# Designing a nanobody against an ArsR-type helix-turn-helix protein

The target is a protein with an ArsR-type helix-turn-helix domain, a fold common in bacterial DNA-binding regulators.

Target sequence: MDQVEIFKALSNKTRLQILNWLKDPDLNFPEQKQHANFDHGVCVGQIQVKAGLTQSTVSEYLSTLQRAGLVKSTRVGQWTYYQRNEEAFDALSKIIQTDI

Starting nanobody: QVQLQESGGGLVQAGGSLRLSCAASGRTDDIKNIGWFRQAPGKEREFVATVRWSGGSTVYADFVKGRFTLSRDNAKNMVYLQMNSLKPEDTAVYYCGAGVLPILSSREELYHYWGQGTQVTVSS

Predicted complex (target, then binder):
Amino acid sequence: MDQVEIFKALSNKTRLQILNWLKDPDLNFPEQKQHANFDHGVCVGQIQVKAGLTQSTVSEYLSTLQRAGLVKSTRVGQWTYYQRNEEAFDALSKIIQTDI
Amino acid sequence: QVQLQESGGGLVQAGGSLRLSCAASGRTDDIKNIGWFRQAPGKEREFVATVRWSGGSTVYADFVKGRFTLSRDNAKNMVYLQMNSLKPEDTAVYYCGAGVLPILSSREELYHYWGQGTQVTVSS
Repeated sequence: MDQVEIFKALSNKTRLQILNWLKDPDLNFPEQKQHANFDHGVCVGQIQVKAGLTQSTVSEYLSTLQRAGLVKSTRVGQWTYYQRNEEAFDALSKIIQTDI
Repeated sequence: QVQLQESGGGLVQAGGSLRLSCAASGRTDDIKNIGWFRQAPGKEREFVATVRWSGGSTVYADFVKGRFTLSRDNAKNMVYLQMNSLKPEDTAVYYCGAGVLPILSSREELYHYWGQGTQVTVSS
């Protein structure tokens, strides 16, 4: 039952697409004005624009991914950045191999 | 990164009690669970208990149920293992580990961050 939250978070086409974009931010997003590199991830505004979502929907999707441990957020000043949590995916691969 | 530090180990007579502490620092928002494991000389590391960071759900290994209790203090980023009715076979180095998925697991490979350990010795 614990793992259901993770699979529910993954069970959405757009949330999967966000995760794919976050694998390689330099390839998928333009240079960020407020923080030129992606060391802390991609700002919410850029994710919103690329996904074509309302602010409330992108915030909900990122929150869903974060509760499942699949992304990490970092706040720098007024801006929030998201990056893929590679440690979570390493653990998830082990769960898939042995528990599913 | 997440850093973990155990404390509270020591020497105690059989039947006694100890309270172990696990202090978390760094990117503690990334932690989804904290587990306790132990390793006696010549043995593999074994699961003791784990607690969900959010909500406080717990799982205990069969051999420690009823004697050990996990608790957390989120404000201090602390997890405690209260160990009562200690037996000589509880002698081991106790480690806390942190996992980043919201899953209560007895599998040590699902914990990515580890403390240095604290020695517990239970004399006859």

Both chains are numbered sequentially, without an antibody numbering scheme. The target's site spans helical residues (Glu5, Ile6, Gln66 to Ala68, and much of Glu87 to Asp99), a strand (Lys72 to Thr74), and loop residues Asp2, Gly69 and Asn85. The nanobody meets it mainly through CDR3, with CDR1 on the strand and CDR2 near Asp2.

All structures and outcomes here are computer predictions, untested by experiment. Every mutation is in the nanobody, and each design is compared with the template, the best design so far.

## CDR1 and the tip of CDR3

What do Asp30→Arg in CDR1 and Leu101→Asp in CDR3 do together?

Result: The pair is expected to hurt badly, and no reliable binding pose emerges. In the template, Asp30 rests against the target's Lys72, and Leu101 nestles among its Ile6, Ala88, Ala91 and Leu92. Burying a charge in that nonpolar patch is probably costly, though Arg30 may contribute too.

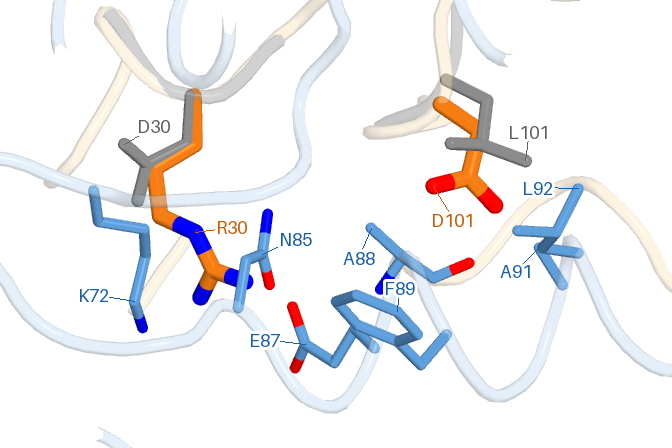
Leu101→Asp and Asp30→Arg overlaid on the template's pose near Lys72, Ala88, Ala91 and Leu92, with old side chains gray, new ones orange and target residues blue. Each close-up shows one of several predicted models, with close polar atoms joined by dashes; the discussion ignores those that don't recur across predictions.

How does Leu104→Lys in CDR3 fare?

Result: This design is expected to be a much weaker binder. Leu104 hydrogen-bonds through its backbone to the target's Asp2. Lysine might seem a natural partner for that acid, but the design has no dependable pose, and the contacts do not explain why.

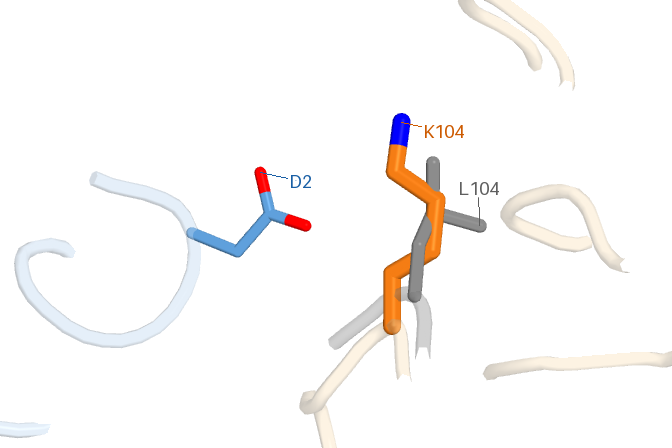
Leu104→Lys overlaid on the template's pose beside the target's Asp2.

What about Asp30→Tyr?

Result: Predicted binding is essentially unchanged, so the template stays. Tyrosine leans on the target's Lys72 as aspartate did, and the nanobody's Arg27 no longer sits close to that like charge. Position 30 apparently does not need an acid.

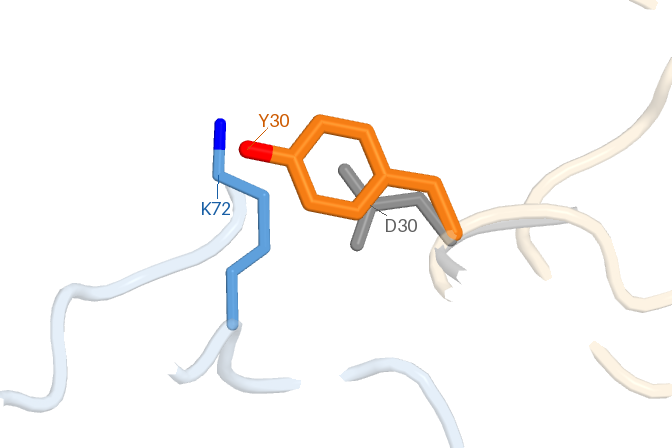
Asp30→Tyr beside the target's Lys72.

What happens with the neighboring mutations Leu101→Arg and Pro102→Ile?

Result: They are predicted to destabilize the complex severely, leaving its arrangement uncertain. Arginine brings a charge to Leu101's nonpolar patch, while isoleucine replaces a rigid proline lying against the target's Ile6 and Ala68. Either could be responsible.

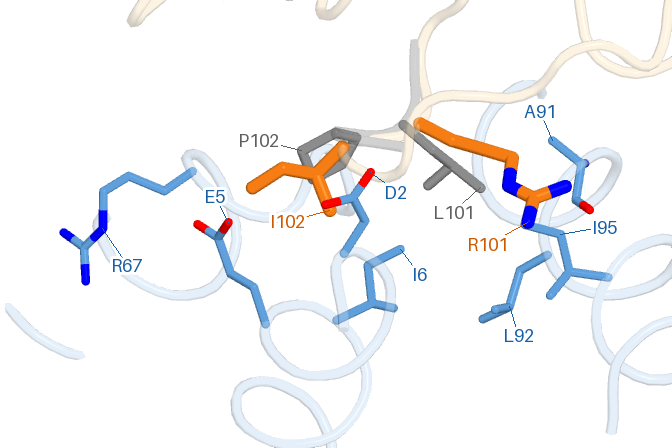
Leu101→Arg and Pro102→Ile overlaid on the template's pose near the target's Ile6, Arg67, Ala91 and Leu92.

## The charged rim

What follows from Arg52→Asp in CDR2 with Arg107→Ser in CDR3?

Result: Much weaker binding is expected, with no convincing pose. Arg52 forms a salt bridge with the target's Asp2, and Arg107 pairs with its Asp99 and hydrogen-bonds to Thr98. Removing positive charge from both acidic edges plausibly loosens the fit, but the effects cannot be separated.

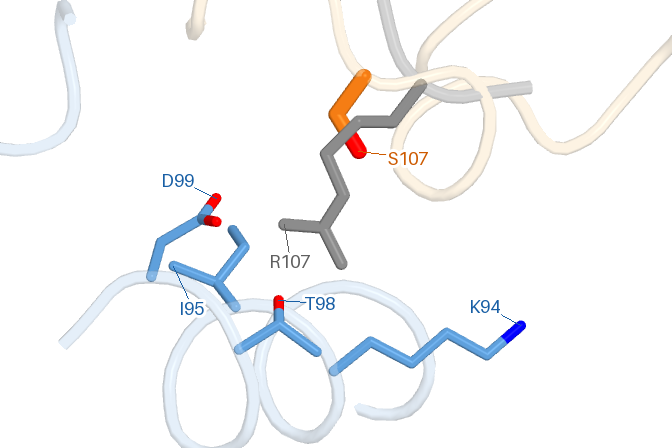
Arg107→Ser near the target's Lys94, Thr98 and Asp99.

What does Glu109→Asp in CDR3 do?

Result: It is expected to help, and this design becomes the template. The backbone hydrogen bond to the target's Lys94 remains, while the shorter side chain stops resting on that lysine. These contacts offer no clear reason for the gain.

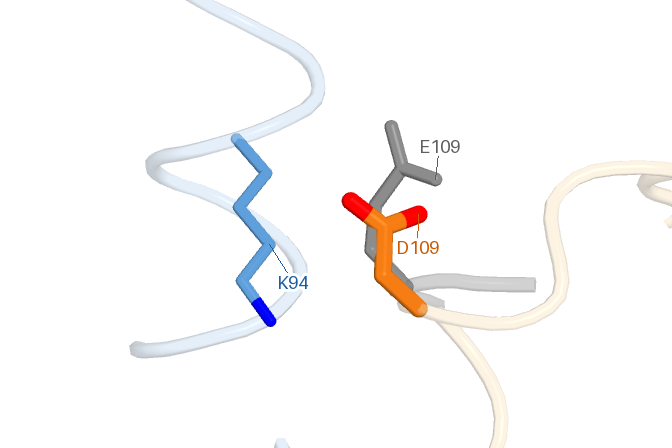
Glu109→Asp beside the target's Lys94.

How does Arg52→Asp behave alone?

Result: The mutation is predicted to destabilize the complex. In the current template, Arg52 pairs with the target's Glu5, whereas aspartate finds no lasting partner. The nanobody's Lys32 also loses Gln66 and Arg67, and its Ile103 loses Asp2, despite new contacts at Pro102 and Asp109. An acid seems poorly suited to this acidic edge.

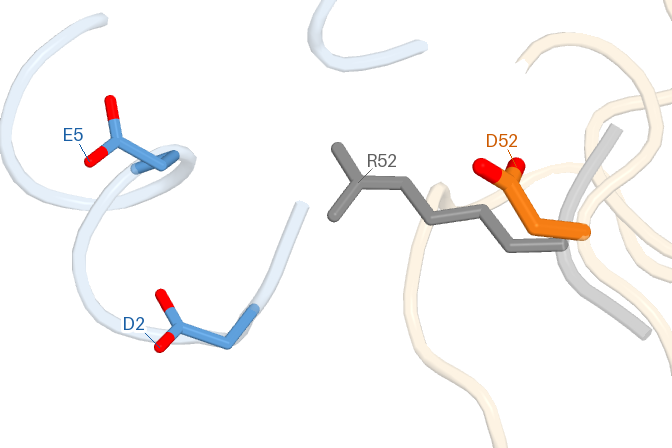
Arg52→Asp near the target's Asp2 and Glu5.

## The flanks of CDR3 and the strand edge

What is the effect of Leu104→His with His112→Tyr, both in CDR3?

Result: Together they are expected to hurt greatly, and the nanobody has no trustworthy placement. In the template, Leu104's backbone holds the target's Asp2, while His112 lies against Glu87 and Ala91 and hydrogen-bonds to Asp90 and the Glu87 backbone. This design alone cannot show which mutation matters.

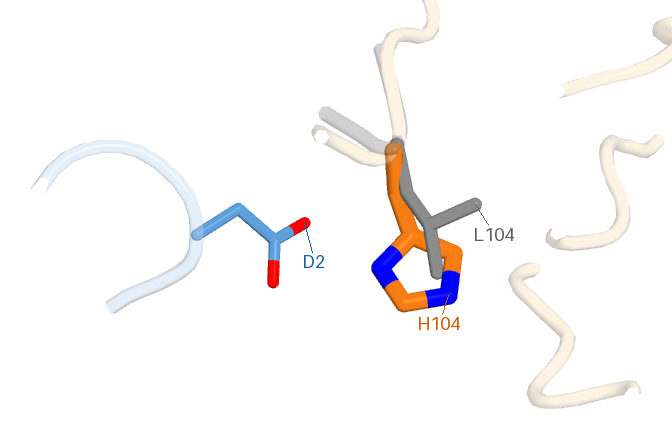
Leu104→His overlaid on the template's pose beside the target's Asp2.

What about Asp30→Asn with Leu110→Pro in CDR3?

Result: A far weaker binder is expected, without a settled pose. Leu110 covers the target's Ala91, Lys94 and Ile95. Proline reaches less far and constrains the backbone, making it the likelier cause, though the change beside Lys72 is not tested separately.

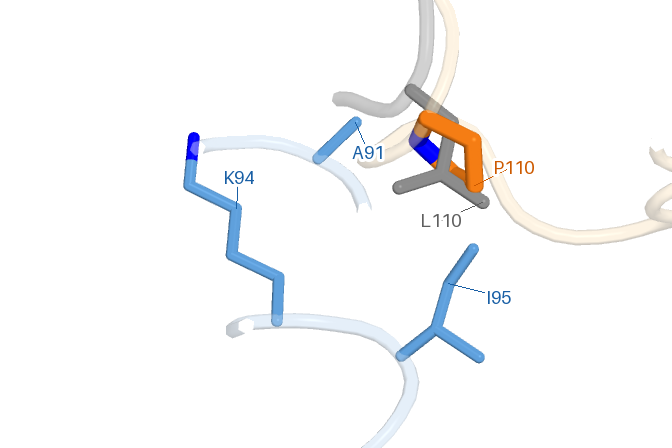
Leu110→Pro near the target's Ala91, Lys94 and Ile95.

How does Leu110→Trp fare?

Result: This mutation is predicted to destabilize the complex sharply, and again no pose is reliable. Tryptophan is hydrophobic like leucine, but its broad rings may not fit against the target's Ala91, Lys94 and Ile95.

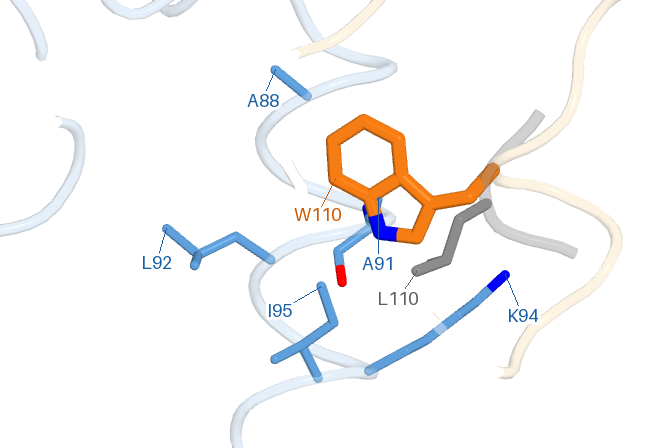
Leu110→Trp near the target's Ala91, Leu92, Lys94 and Ile95.

What does Asp30→Glu do?

Result: It is expected to hurt considerably. Glutamate gains a salt bridge with the target's Lys72 but also comes close to the negative Glu87. Meanwhile, the nanobody's His112 loses its hydrogen bonds to Asp90 and the Glu87 backbone, along with its contact with Ala91. Repulsion from the longer acid may disturb CDR3 enough to outweigh the new bridge.

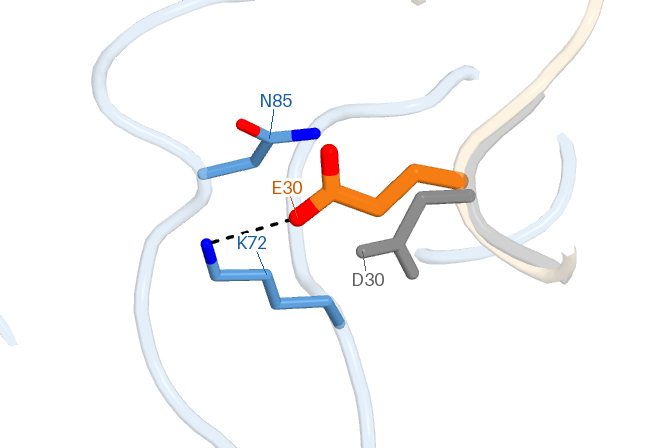
Asp30→Glu near the target's Lys72 and Asn85.

What happens with Leu104→Phe and Tyr113→Met in CDR3?

Result: This design is expected to be a much weaker binder. Neither new residue stays in touch with the target, so position 104 loses its backbone bond to Asp2, and position 113 its hydrogen bond and packing with Glu87. The nanobody's His112 also parts from Asp90 and Ala91. Methionine lacks tyrosine's hydroxyl, but either mutation could drive the loss.

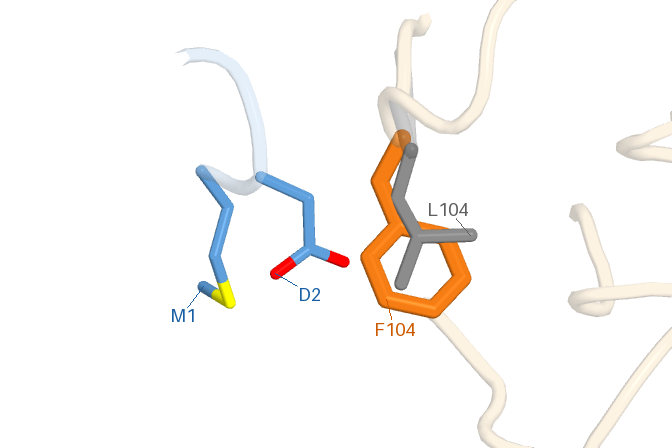
Leu104→Phe near the target's Met1 and Asp2.

What about Arg27→His in CDR1?

Result: Weaker binding is predicted. Although it sits near the target's positive Lys72, Arg27 hydrogen-bonds to Thr74 and the Ser73 backbone. Histidine makes no persistent contact, probably because it is too short to reach the strand.

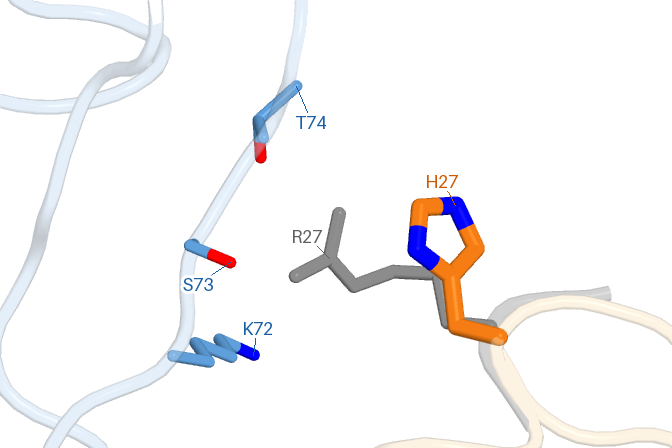
Arg27→His near the target's Lys72, Ser73 and Thr74.

## Around Asp2 and the Glu87 to Asp99 helix

What do Arg52→Lys and Asp109→Met do together?

Result: The combination is expected to hurt. Lys52 forms a salt bridge with the target's Asp2 instead of Glu5, and Met109 rests on Lys94 without the backbone hydrogen bond. The nanobody's Leu110 also loses Lys94, and its His112 loses the bond to Asp90. These losses suggest a shift in CDR3, though neither mutation is isolated.

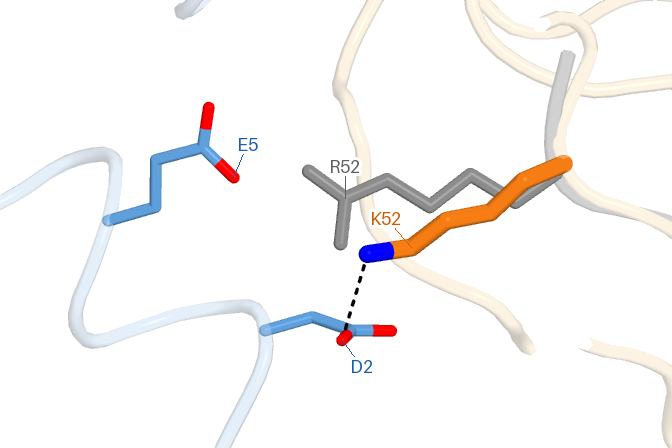
Arg52→Lys near the target's Asp2 and Glu5.

How does Leu101→Lys fare?

Result: It is predicted to destabilize the complex severely, with no credible pose. This single mutation supports the inference from aspartate and arginine: the patch formed by the target's Ile6, Ala88, Ala91 and Leu92 seems to tolerate charge poorly.

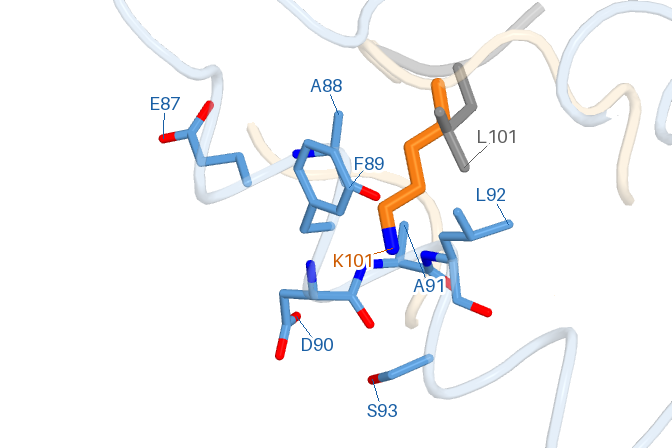
Leu101→Lys overlaid on the template's pose near the target's Ala88, Ala91 and Leu92.

What does His112→Tyr do alone?

Result: This design is expected to be a stronger binder and becomes the template. Tyrosine gives up histidine's bond to the Glu87 backbone, but lies across the target's Glu87, Asp90 and Ala91 and hydrogen-bonds to Asp90, Lys94 and the Ala91 backbone. Its larger ring and hydroxyl appear to suit this partly polar helix face. The earlier loss with Leu104→His therefore points to His104 or to the combination.

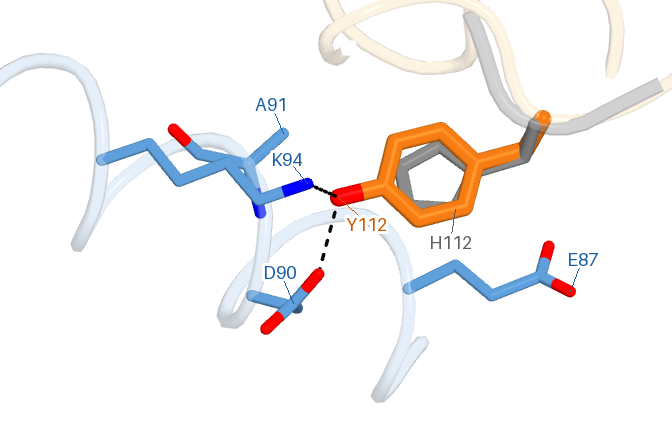
His112→Tyr against the target's Glu87, Asp90, Ala91 and Lys94.

What follows from Gly55→Asp in CDR2 with Leu104→Lys?

Result: The pair is predicted to stabilize the complex, and both mutations join the template. Lys104 keeps the backbone bond to the target's Asp2 and adds packing and a salt bridge there. Position 55 has no regular target contact before or after. Elsewhere in the nanobody, Lys32 gains Gly69, Arg52 loses Glu5, and Ile103 loses Ile6.

The new bridge is a tempting explanation, yet Leu104→Lys alone is expected to hurt badly in the starting design. Any benefit may depend on Asp55, Asp109 or Tyr112.

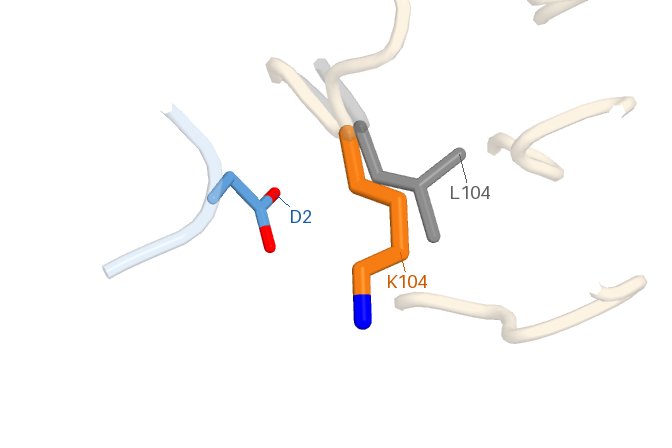
Leu104→Lys beside the target's Asp2.

What about Tyr112→Leu?

Result: Leucine is expected to hurt. It touches only the target's Glu87, giving up the contacts with Asp90, Ala91 and Lys94. The nanobody's Tyr113 also stops packing against Glu87, although Ile103 regains Ile6. Hydrophobic bulk alone seems insufficient here.

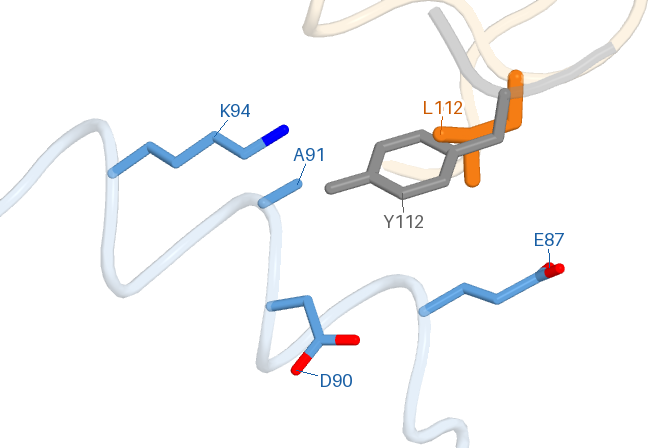
Tyr112→Leu near the target's Glu87, Asp90, Ala91 and Lys94.

What happens with Arg107→Gly and Tyr112→Arg?

Result: A much weaker binder is expected, and its pose is unresolved. Glycine removes the side chain that engages the target's Thr98, Asp99 and Lys94 backbone. Arginine at 112 replaces a well-seated ring and could bring positive charge near Lys94. Their separate effects are unknown.

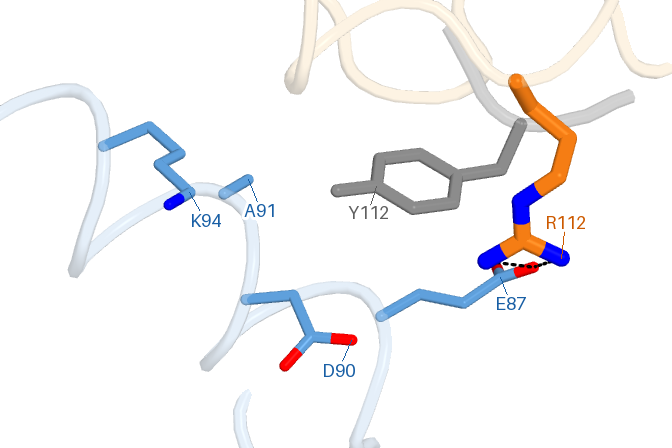
Tyr112→Arg near the target's Glu87, Asp90, Ala91 and Lys94.

## What this target wants from a binder

The best design carries Gly55→Asp, Leu104→Lys, Glu109→Asp and His112→Tyr. It is expected to be a much stronger binder than the starting nanobody, and its interface is modelled with confidence.

Final sequence: QVQLQESGGGLVQAGGSLRLSCAASGRTDDIKNIGWFRQAPGKEREFVATVRWSDGSTVYADFVKGRFTLSRDNAKNMVYLQMNSLKPEDTAVYYCGAGVLPIKSSREDLYYYWGQGTQVTVSS

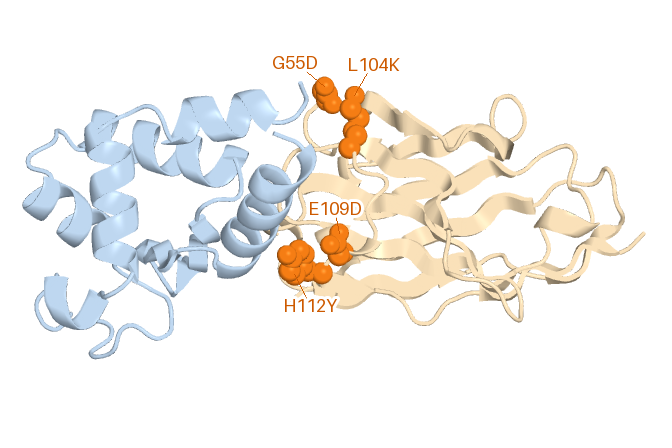
The final complex, with the target pale blue, the nanobody pale orange and side chains that differ from the start as orange spheres.

The predictions favor a nonpolar CDR3 center, with Leu101 on the target's Ile6, Ala88, Ala91 and Leu92, and Leu110 on Ala91, Lys94 and Ile95. Alongside it, they prefer tyrosine to histidine or leucine at 112, where it both packs and hydrogen-bonds, and aspartate to glutamate at 109.

At the rim, they favor Arg27 reaching the target's strand and Arg52 facing Asp2 or Glu5. Lys104 pairs with Asp2, but is favored only alongside the other retained mutations. Pro102, Arg107 and Tyr113 seem worth keeping, though none is changed alone.

The predictions argue against charge at 101, tryptophan at 110, an acid at 52, histidine at 27 and glutamate at 30, where aspartate or tyrosine serves. A new salt bridge appears worthwhile only if CDR3 stays seated on the helix.